Shaping a minibinder against a bacterial Gene product 88 domain-containing protein

A methionine in a surface loop, with a phenylalanine beside it, marks the site on our target, a bacterial Gene product 88 domain-containing protein. The binder is a helical miniprotein of 69 residues. All structures and effects here are computed, and none is measured in a laboratory.

Target sequence: MKLNDLPRTEFTRKKLLTIGADSKTVKGEKFGYLTGIQYLSPFNISGVNLCPFAEVAKCHHDCLFFAGRGRMNATQSARLKKTIYYLENRTYFFDNLCLDIEAVIRKAERENLTPVIRLNGTSDILWERQSFMRAGIEYRNIFESFPNVQFYDYTKDAKNRDKLPANYDLTFSLSGAHGFARFNALALSKGMRAAAVFRDRLPVEFMGRKVINGDESDLRFLDDKNVIIGLKAKGRARHDKTGFVFDI

Starting binder: MRRLVRFLYQNSHYLSPEVQEKIRRLQEMAERGASDEELQKELAKIIMEADEENAAIIWRLIIAFIRAQ

Folding the sequences together gives this model.
Amino acid sequence: MKLNDLPRTEFTRKKLLTIGADSKTVKGEKFGYLTGIQYLSPFNISGVNLCPFAEVAKCHHDCLFFAGRGRMNATQSARLKKTIYYLENRTYFFDNLCLDIEAVIRKAERENLTPVIRLNGTSDILWERQSFMRAGIEYRNIFESFPNVQFYDYTKDAKNRDKLPANYDLTFSLSGAHGFARFNALALSKGMRAAAVFRDRLPVEFMGRKVINGDESDLRFLDDKNVIIGLKAKGRARHDKTGFVFDI
Amino acid sequence: MRRLVRFLYQNSHYLSPEVQEKIRRLQEMAERGASDEELQKELAKIIMEADEENAAIIWRLIIAFIRAQ
């Protein structure tokens, strides 16, 4: 049994949202928004689903879990722990998420900012399908429980995200990777706002849509639907060999 | 979009006969004055309906066009 396994005899508050520490959230404050972002572990990243869940459960076992953890930095370990809460103790997960959202709201009010939440910092979960209990009331999803808070995310899943709550905005993340062409086309055919990462420069136009510079802020819900959000590759993405980055 | 569609048509020999015909019809739409939005929607439909190989070829041609600008 792992030292980090739940349940424990004493509830320990677990912060799920990151507020105000990175360049994306600082940029958003220039436009009057305070952004809270949830970072979970990206289990075999796919634009389609969170699989294989069974493989992650096996990595929960003593030698594989601790061996991977021994090679992970503190950030990676914290994200894995949050992911384990999501998978194995949904009541604690959503209780803490609600407390964190409330904290972002209070901080935004004190600072005369508008709160905004991004739930899929490093995941692509269908949050609109995740029901939960809050103070004895069942909500169909977190957006129903916080109807006056704006939520947004990037997604690679254009197939399963129809009829979103009014306060949850999605931007499709295009990929130049081999085999992703039809998923890109599906998203565009549904009229989804899309974003693309370009290695060196932003083209003026992409797929008949104006390319706008997305490096100023991360506030995609303010952008028109019929655009391509252009992002210049930074850091390791400049050397991407997967094809995800468009090479213009 | 009109220039992109013309480029795709001029380079459609890399595509299957079925997809070539769809690109030809797309070029006809462009010649008749279809809007950029109409052309984008039709091109997206062609890509979505194509097999994986042809869809990937179309995307590679789109990137080649943009690089040549």

That methionine is the target's M207. Below, every residue numbered above 69 belongs to the target, and the rest belong to the binder. The binder's third helix lays A44, I47 and M48 along a target helix bearing A181, A185, L186 and S189. Its fourth helix begins near H178 and R182, presents W59, I62, I63 and I66 to the hydrophobic group of F206, M207, F246 and I248, and pairs R67 with D247. Each mutant is made from the running best and compared with it.

A44L/R67K is a far better predicted binder than the start. A44 touches only S189, whereas leucine also reaches A185, L188 and M207, spanning the target's helix and loop. K67 keeps the salt bridge with D247 but gives up arginine's hydrogen bond to that residue's backbone and its contact with I248. The added hydrophobic packing is a plausible source of the gain, although the mutations are not tested apart. Both are carried forward.

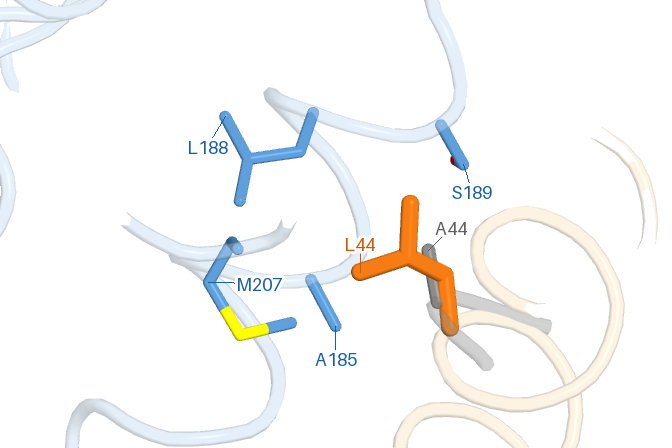
A44L is shown with the old side chain gray, the new one orange, and target residues A185, L188, S189 and M207 blue. Each close-up shows one of several predicted models, with close polar atoms joined by dashes; a bond that most other predictions lack is treated as absent in the text.

For A50I/I63Y, the predicted effect is strongly negative. In the running best, A50 sits in the loop between the two helices and hydrogen-bonds through its backbone to R182, while I63 rests against F206, F246 and I248. The mutant cannot be placed reliably on the target, so its contacts are unknown. Both side chains grow, which suggests crowding at one position or both.

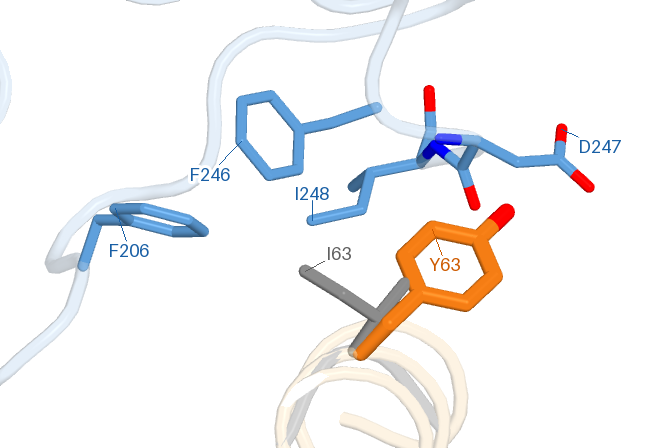
I63Y is laid onto the earlier design's pose beside target residues F206, F246, D247 and I248.

A56T/W59L gives a much poorer predicted binder. Threonine touches H178 just as alanine does. Leucine, however, loses tryptophan's contacts with N184, F206 and M207, keeping F246 and meeting G176 and A181 instead. The bond from A50 to R182 also disappears, as does the contact of I63 with F206. Reduced coverage of the methionine loop may be the cost, though threonine could contribute.

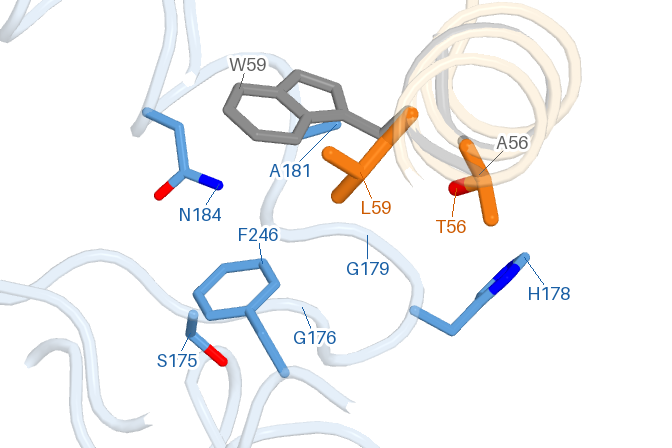
W59L and A56T appear with target residues including G176, H178, A181, N184 and F246.

M48V/W59D also has a large negative predicted effect. M48 ordinarily lies across A185, L186 and S189, and W59 covers F206, M207 and F246. No dependable complex emerges for the mutant. Valine probably lacks methionine's reach, and aspartate would have to shed water to put its charge against a mostly nonpolar surface.

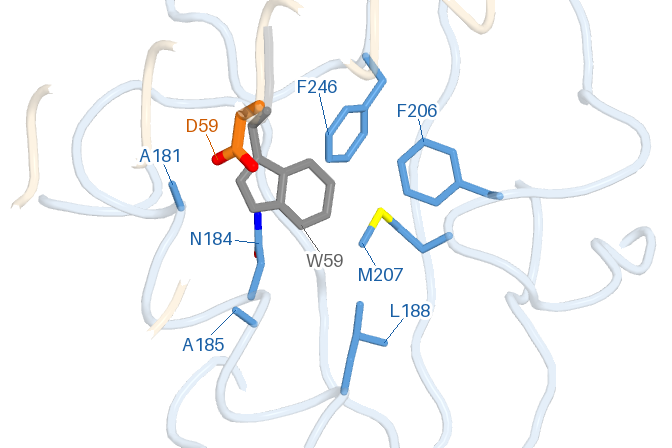
W59D is overlaid on the earlier pose among target residues including N184, F206, M207 and F246.

With M48D/Q69Y, the design becomes a far poorer predicted binder. Q69, at the end of the chain, only grazes R201, while M48 is well engaged with the target helix. The mutant's placement is uncertain, but a carboxylate facing A185 and L186 seems the likelier liability.

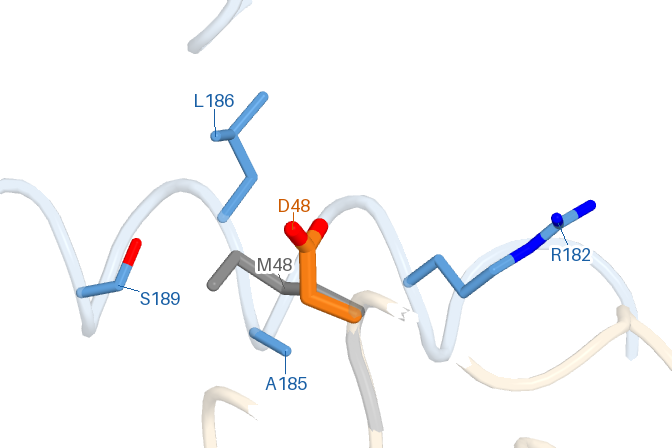
M48D is set on the earlier pose near target residues R182, A185, L186 and S189.

The predicted effect of E53D/A55R is sharply negative. Early in the fourth helix, E53 hydrogen-bonds to H178 and A55 sits against R182. With no trustworthy structure for the mutant, we can only reason from chemistry: the shorter aspartate may fail to reach the histidine, and arginine would bring bulk and positive charge up to another arginine.

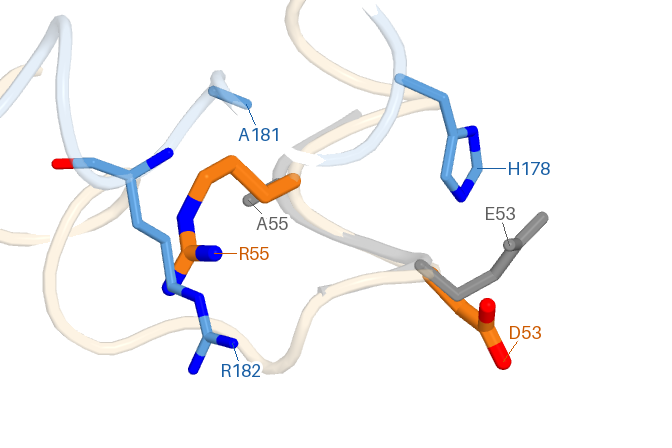
A55R and E53D are superimposed on the earlier pose with target residues H178, A181 and R182.

W59M/K67H is a poorer predicted binder. Methionine keeps M207 and picks up A181, but leaves N184, F206 and F246. Histidine, shorter than lysine and usually neutral, merely brushes R201, D247 and I248, so the salt bridge is gone. A50 also loses its bond to R182. Either mutation could account for the decline.

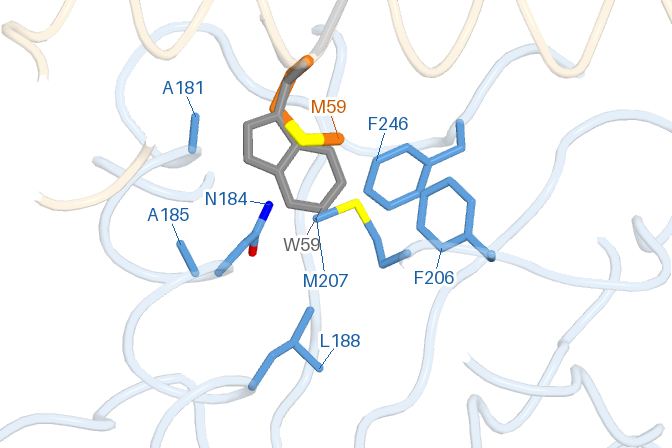
W59M is drawn with target residues including A181, N184, F206, M207 and F246.

For A56S/A68L, the predicted effect is negative. Serine stays against H178 and adds a hydrogen bond to it, while position 68 makes no lasting target contact in either form. Farther along the helix, I63 loses I248, I66 loses its backbone bond to R201, and K67 loses its salt bridge. A new hydrogen bond evidently need not improve the interface as a whole, though the local contacts do not explain these distant losses.

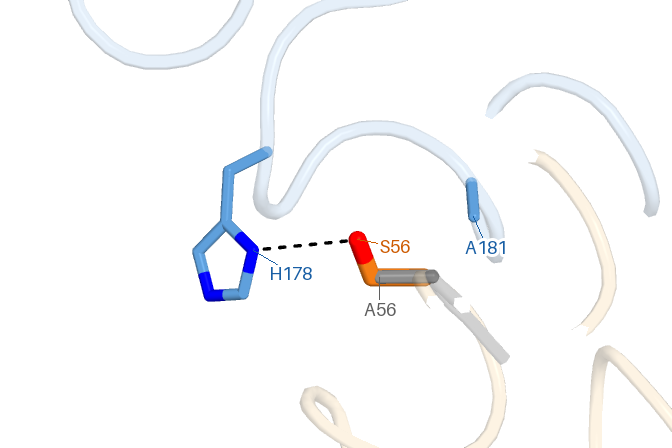
A56S is shown next to target residues H178 and A181.

A55K/I62W yields a much poorer predicted binder. A55 and I62 normally lean on R182 and M207, respectively, and the mutant finds no convincing position on the target. Lysine, like arginine before it, would put a positive charge by R182, and tryptophan may be too large for the space beside M207.

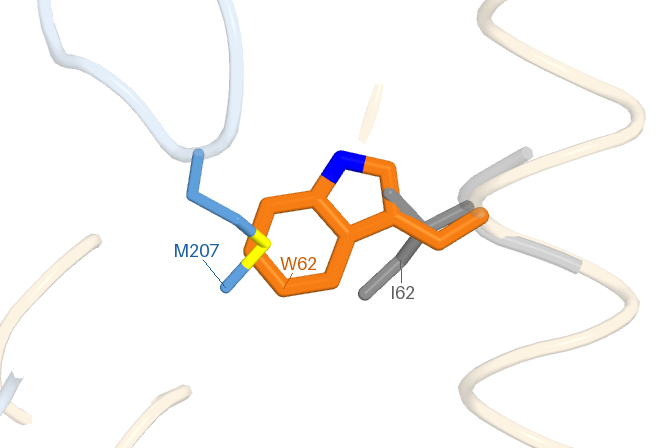
I62W is laid onto the earlier pose next to target residue M207.

I63V has a positive predicted effect and joins the running best. Valine retains F246 and I248 but no longer touches F206. Because this mutation comes alone, the gain belongs to it, yet a lost contact does not explain it. Perhaps a side chain shorter by one carbon, still branched and hydrophobic, lets the helix settle more comfortably.

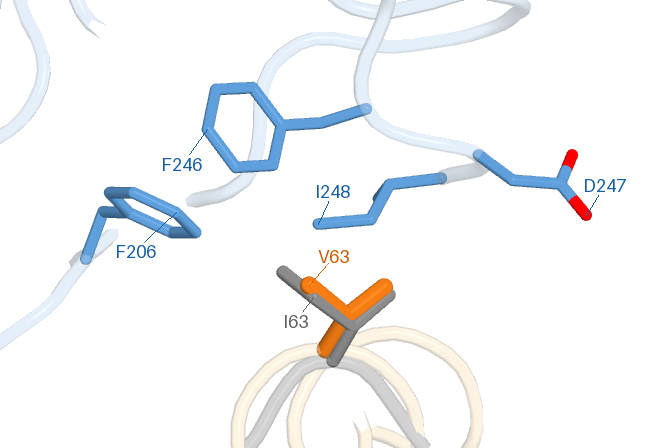
I63V appears with target residues F206, F246, D247 and I248.

L44F/A55V is a far poorer predicted binder. L44 fits among A185, L188, S189 and M207, and A55 abuts R182, but the mutant's arrangement is too uncertain to read. A rigid ring may not fit where leucine does. Valine is bulkier than alanine and less suited to a helix, so position 55 may be sensitive to size as well as charge.

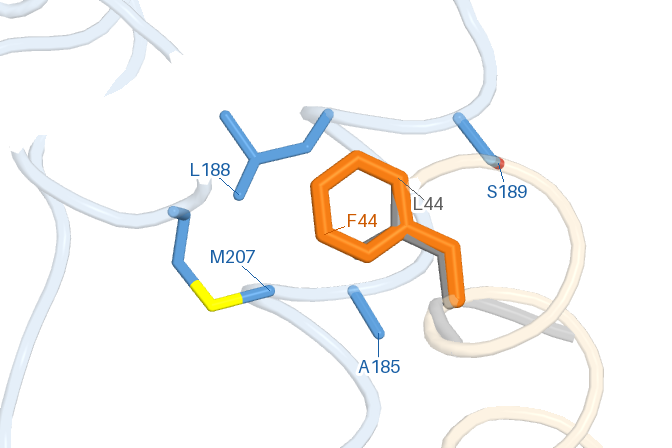
L44F is overlaid on the earlier pose among target residues A185, L188, S189 and M207.

With D51L/K67S, the predicted effect is strongly negative. The loop residue D51 scarcely meets R182, whereas K67 pairs with D247 and bonds through its backbone to R201. No reliable complex is obtained. Serine cannot form the salt bridge, and leucine removes a negative charge near R182, so both are possible causes.

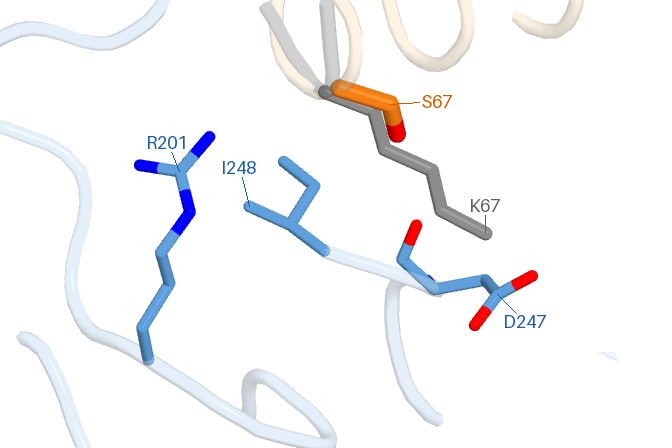
K67S is set on the earlier pose with target residues R201, D247 and I248.

W59M/I66H is a better predicted binder and becomes the running best. Methionine holds on to A181, F206 and M207 while giving up N184, L188 and F246. H66 loses isoleucine's packing with P203 and I248, keeps F206 and the backbone bond to R201, and adds hydrogen bonds to the backbone of E205 and M207. Nearby, V63 gains F206, I47 gains A181, and L44 leaves M207.

Loops often expose backbone groups that a polar side chain can satisfy and isoleucine cannot. Since W59M accompanied a decline when paired with K67H, H66 is an attractive explanation. The background now includes V63, however, and neither new mutation is tested alone.

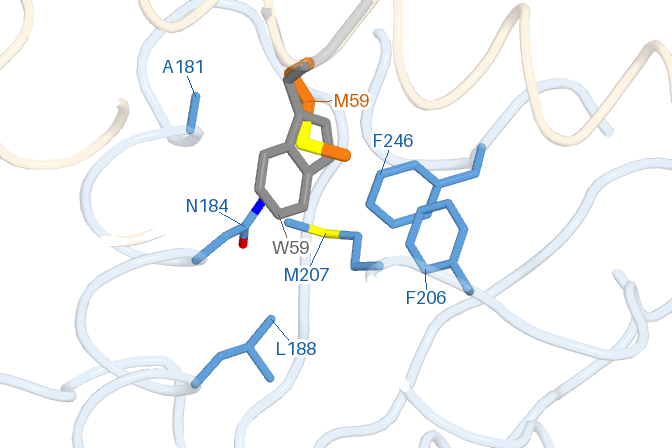
W59M is shown among target residues A181, N184, L188, F206, M207 and F246.

M1A/L44M has a large negative predicted effect. A1 loses methionine's contact with G208 and only skims E205. M44 keeps A185 and L188 but exchanges S189 for M207. In addition, M48 leaves S189, and V63 leaves F206 and I248. The scattered losses suggest a shift in how the binder sits, which cannot be assigned to one mutation.

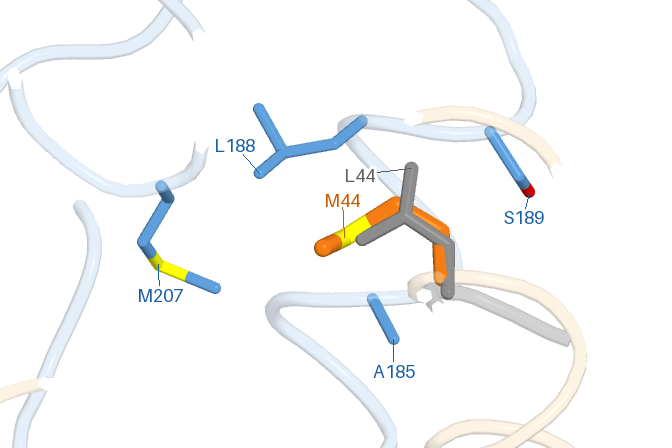
L44M is drawn with target residues A185, L188, S189 and M207.

The predicted effect of D51S is about neutral, and the running best stays as it is. Aspartate and serine both make only glancing contact with R182. The charge here therefore seems dispensable, which casts some suspicion on K67S in the earlier pair, although leucine at 51 may bring its own problems.

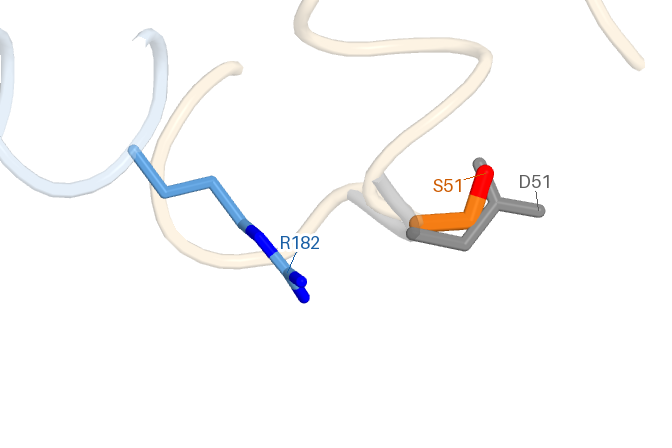
D51S appears beside target residue R182.

A64L leaves predicted binding essentially unchanged and is not kept. Although it lies on the fourth helix, neither side chain makes consistent contact with the target. Extra hydrophobic surface presumably offers little when it has nothing to cover.

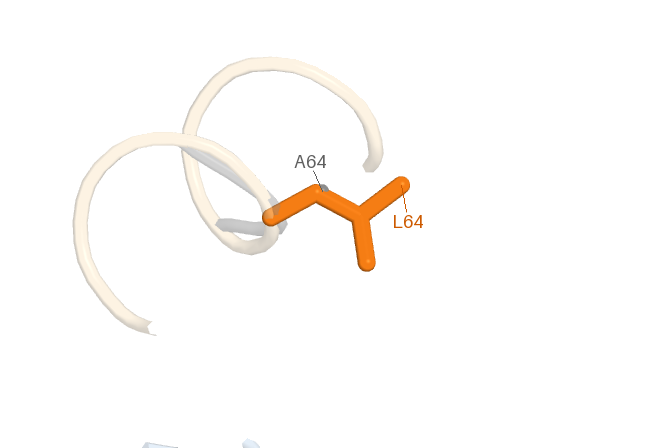
A64L is shown with no target residue close enough to draw.

D51Y/A56S makes a much poorer predicted binder. Tyrosine loses even the faint contact with R182. Serine hydrogen-bonds to H178 and the backbone of G179, but A50 loses its bond to R182, and E52 and E53 both part from H178. Once again, serine at 56 gains hydrogen bonding while established contacts vanish, though tyrosine may also disturb the loop.

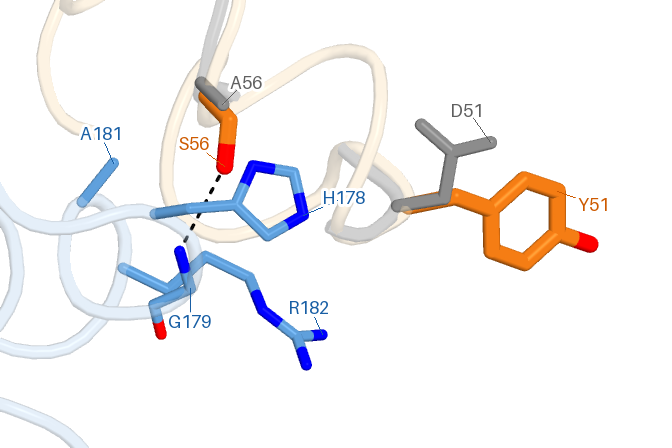
A56S and D51Y are drawn with target residues H178, G179, A181 and R182.

The overall best is A44L/W59M/I63V/I66H/R67K, a far better predicted binder than the start, with a confidently modelled interface.

Final binder: MRRLVRFLYQNSHYLSPEVQEKIRRLQEMAERGASDEELQKELLKIIMEADEENAAIIMRLIVAFHKAQ

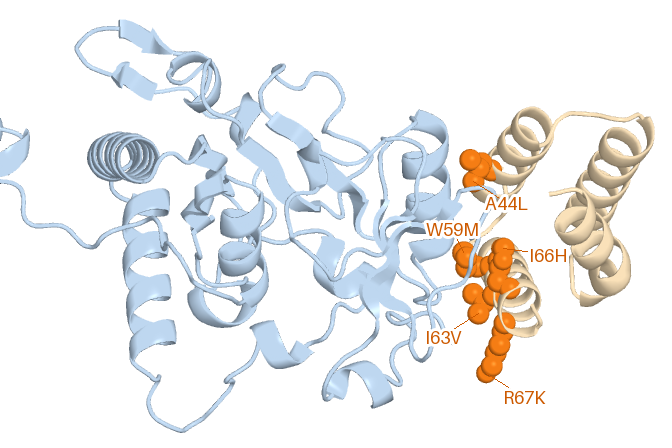
The whole final complex shows the target in pale blue, the binder in pale orange, and the side chains that differ from the start as orange spheres.

Against this target, the predictions favor medium-sized hydrophobic side chains at the center. L44, I47 and M48 cover the target helix, while M59, I62 and the compact V63 together cover F206, M207, F246 and I248. Position 59 accommodates tryptophan or, alongside V63 and H66, methionine, and both reach M207. Around this core, the favored design has well-placed polar groups: Q40 and H66 for the methionine loop's backbone, a long positive side chain at 67 for D247, and E52, E53 and the backbone of A50 for the region of H178 and R182. Alanine remains the preferred choice at 55 and 56.

The predictions argue against aspartate at 48 or 59, aromatic bulk at 44, 62 or 63, larger residues at 55 or 56, and loss of the charge at 67. These cautions all come from paired mutations, so each is an inference. Serine at 51 and leucine at 64, which hardly engage the target if at all, are tolerated but bring no predicted gain.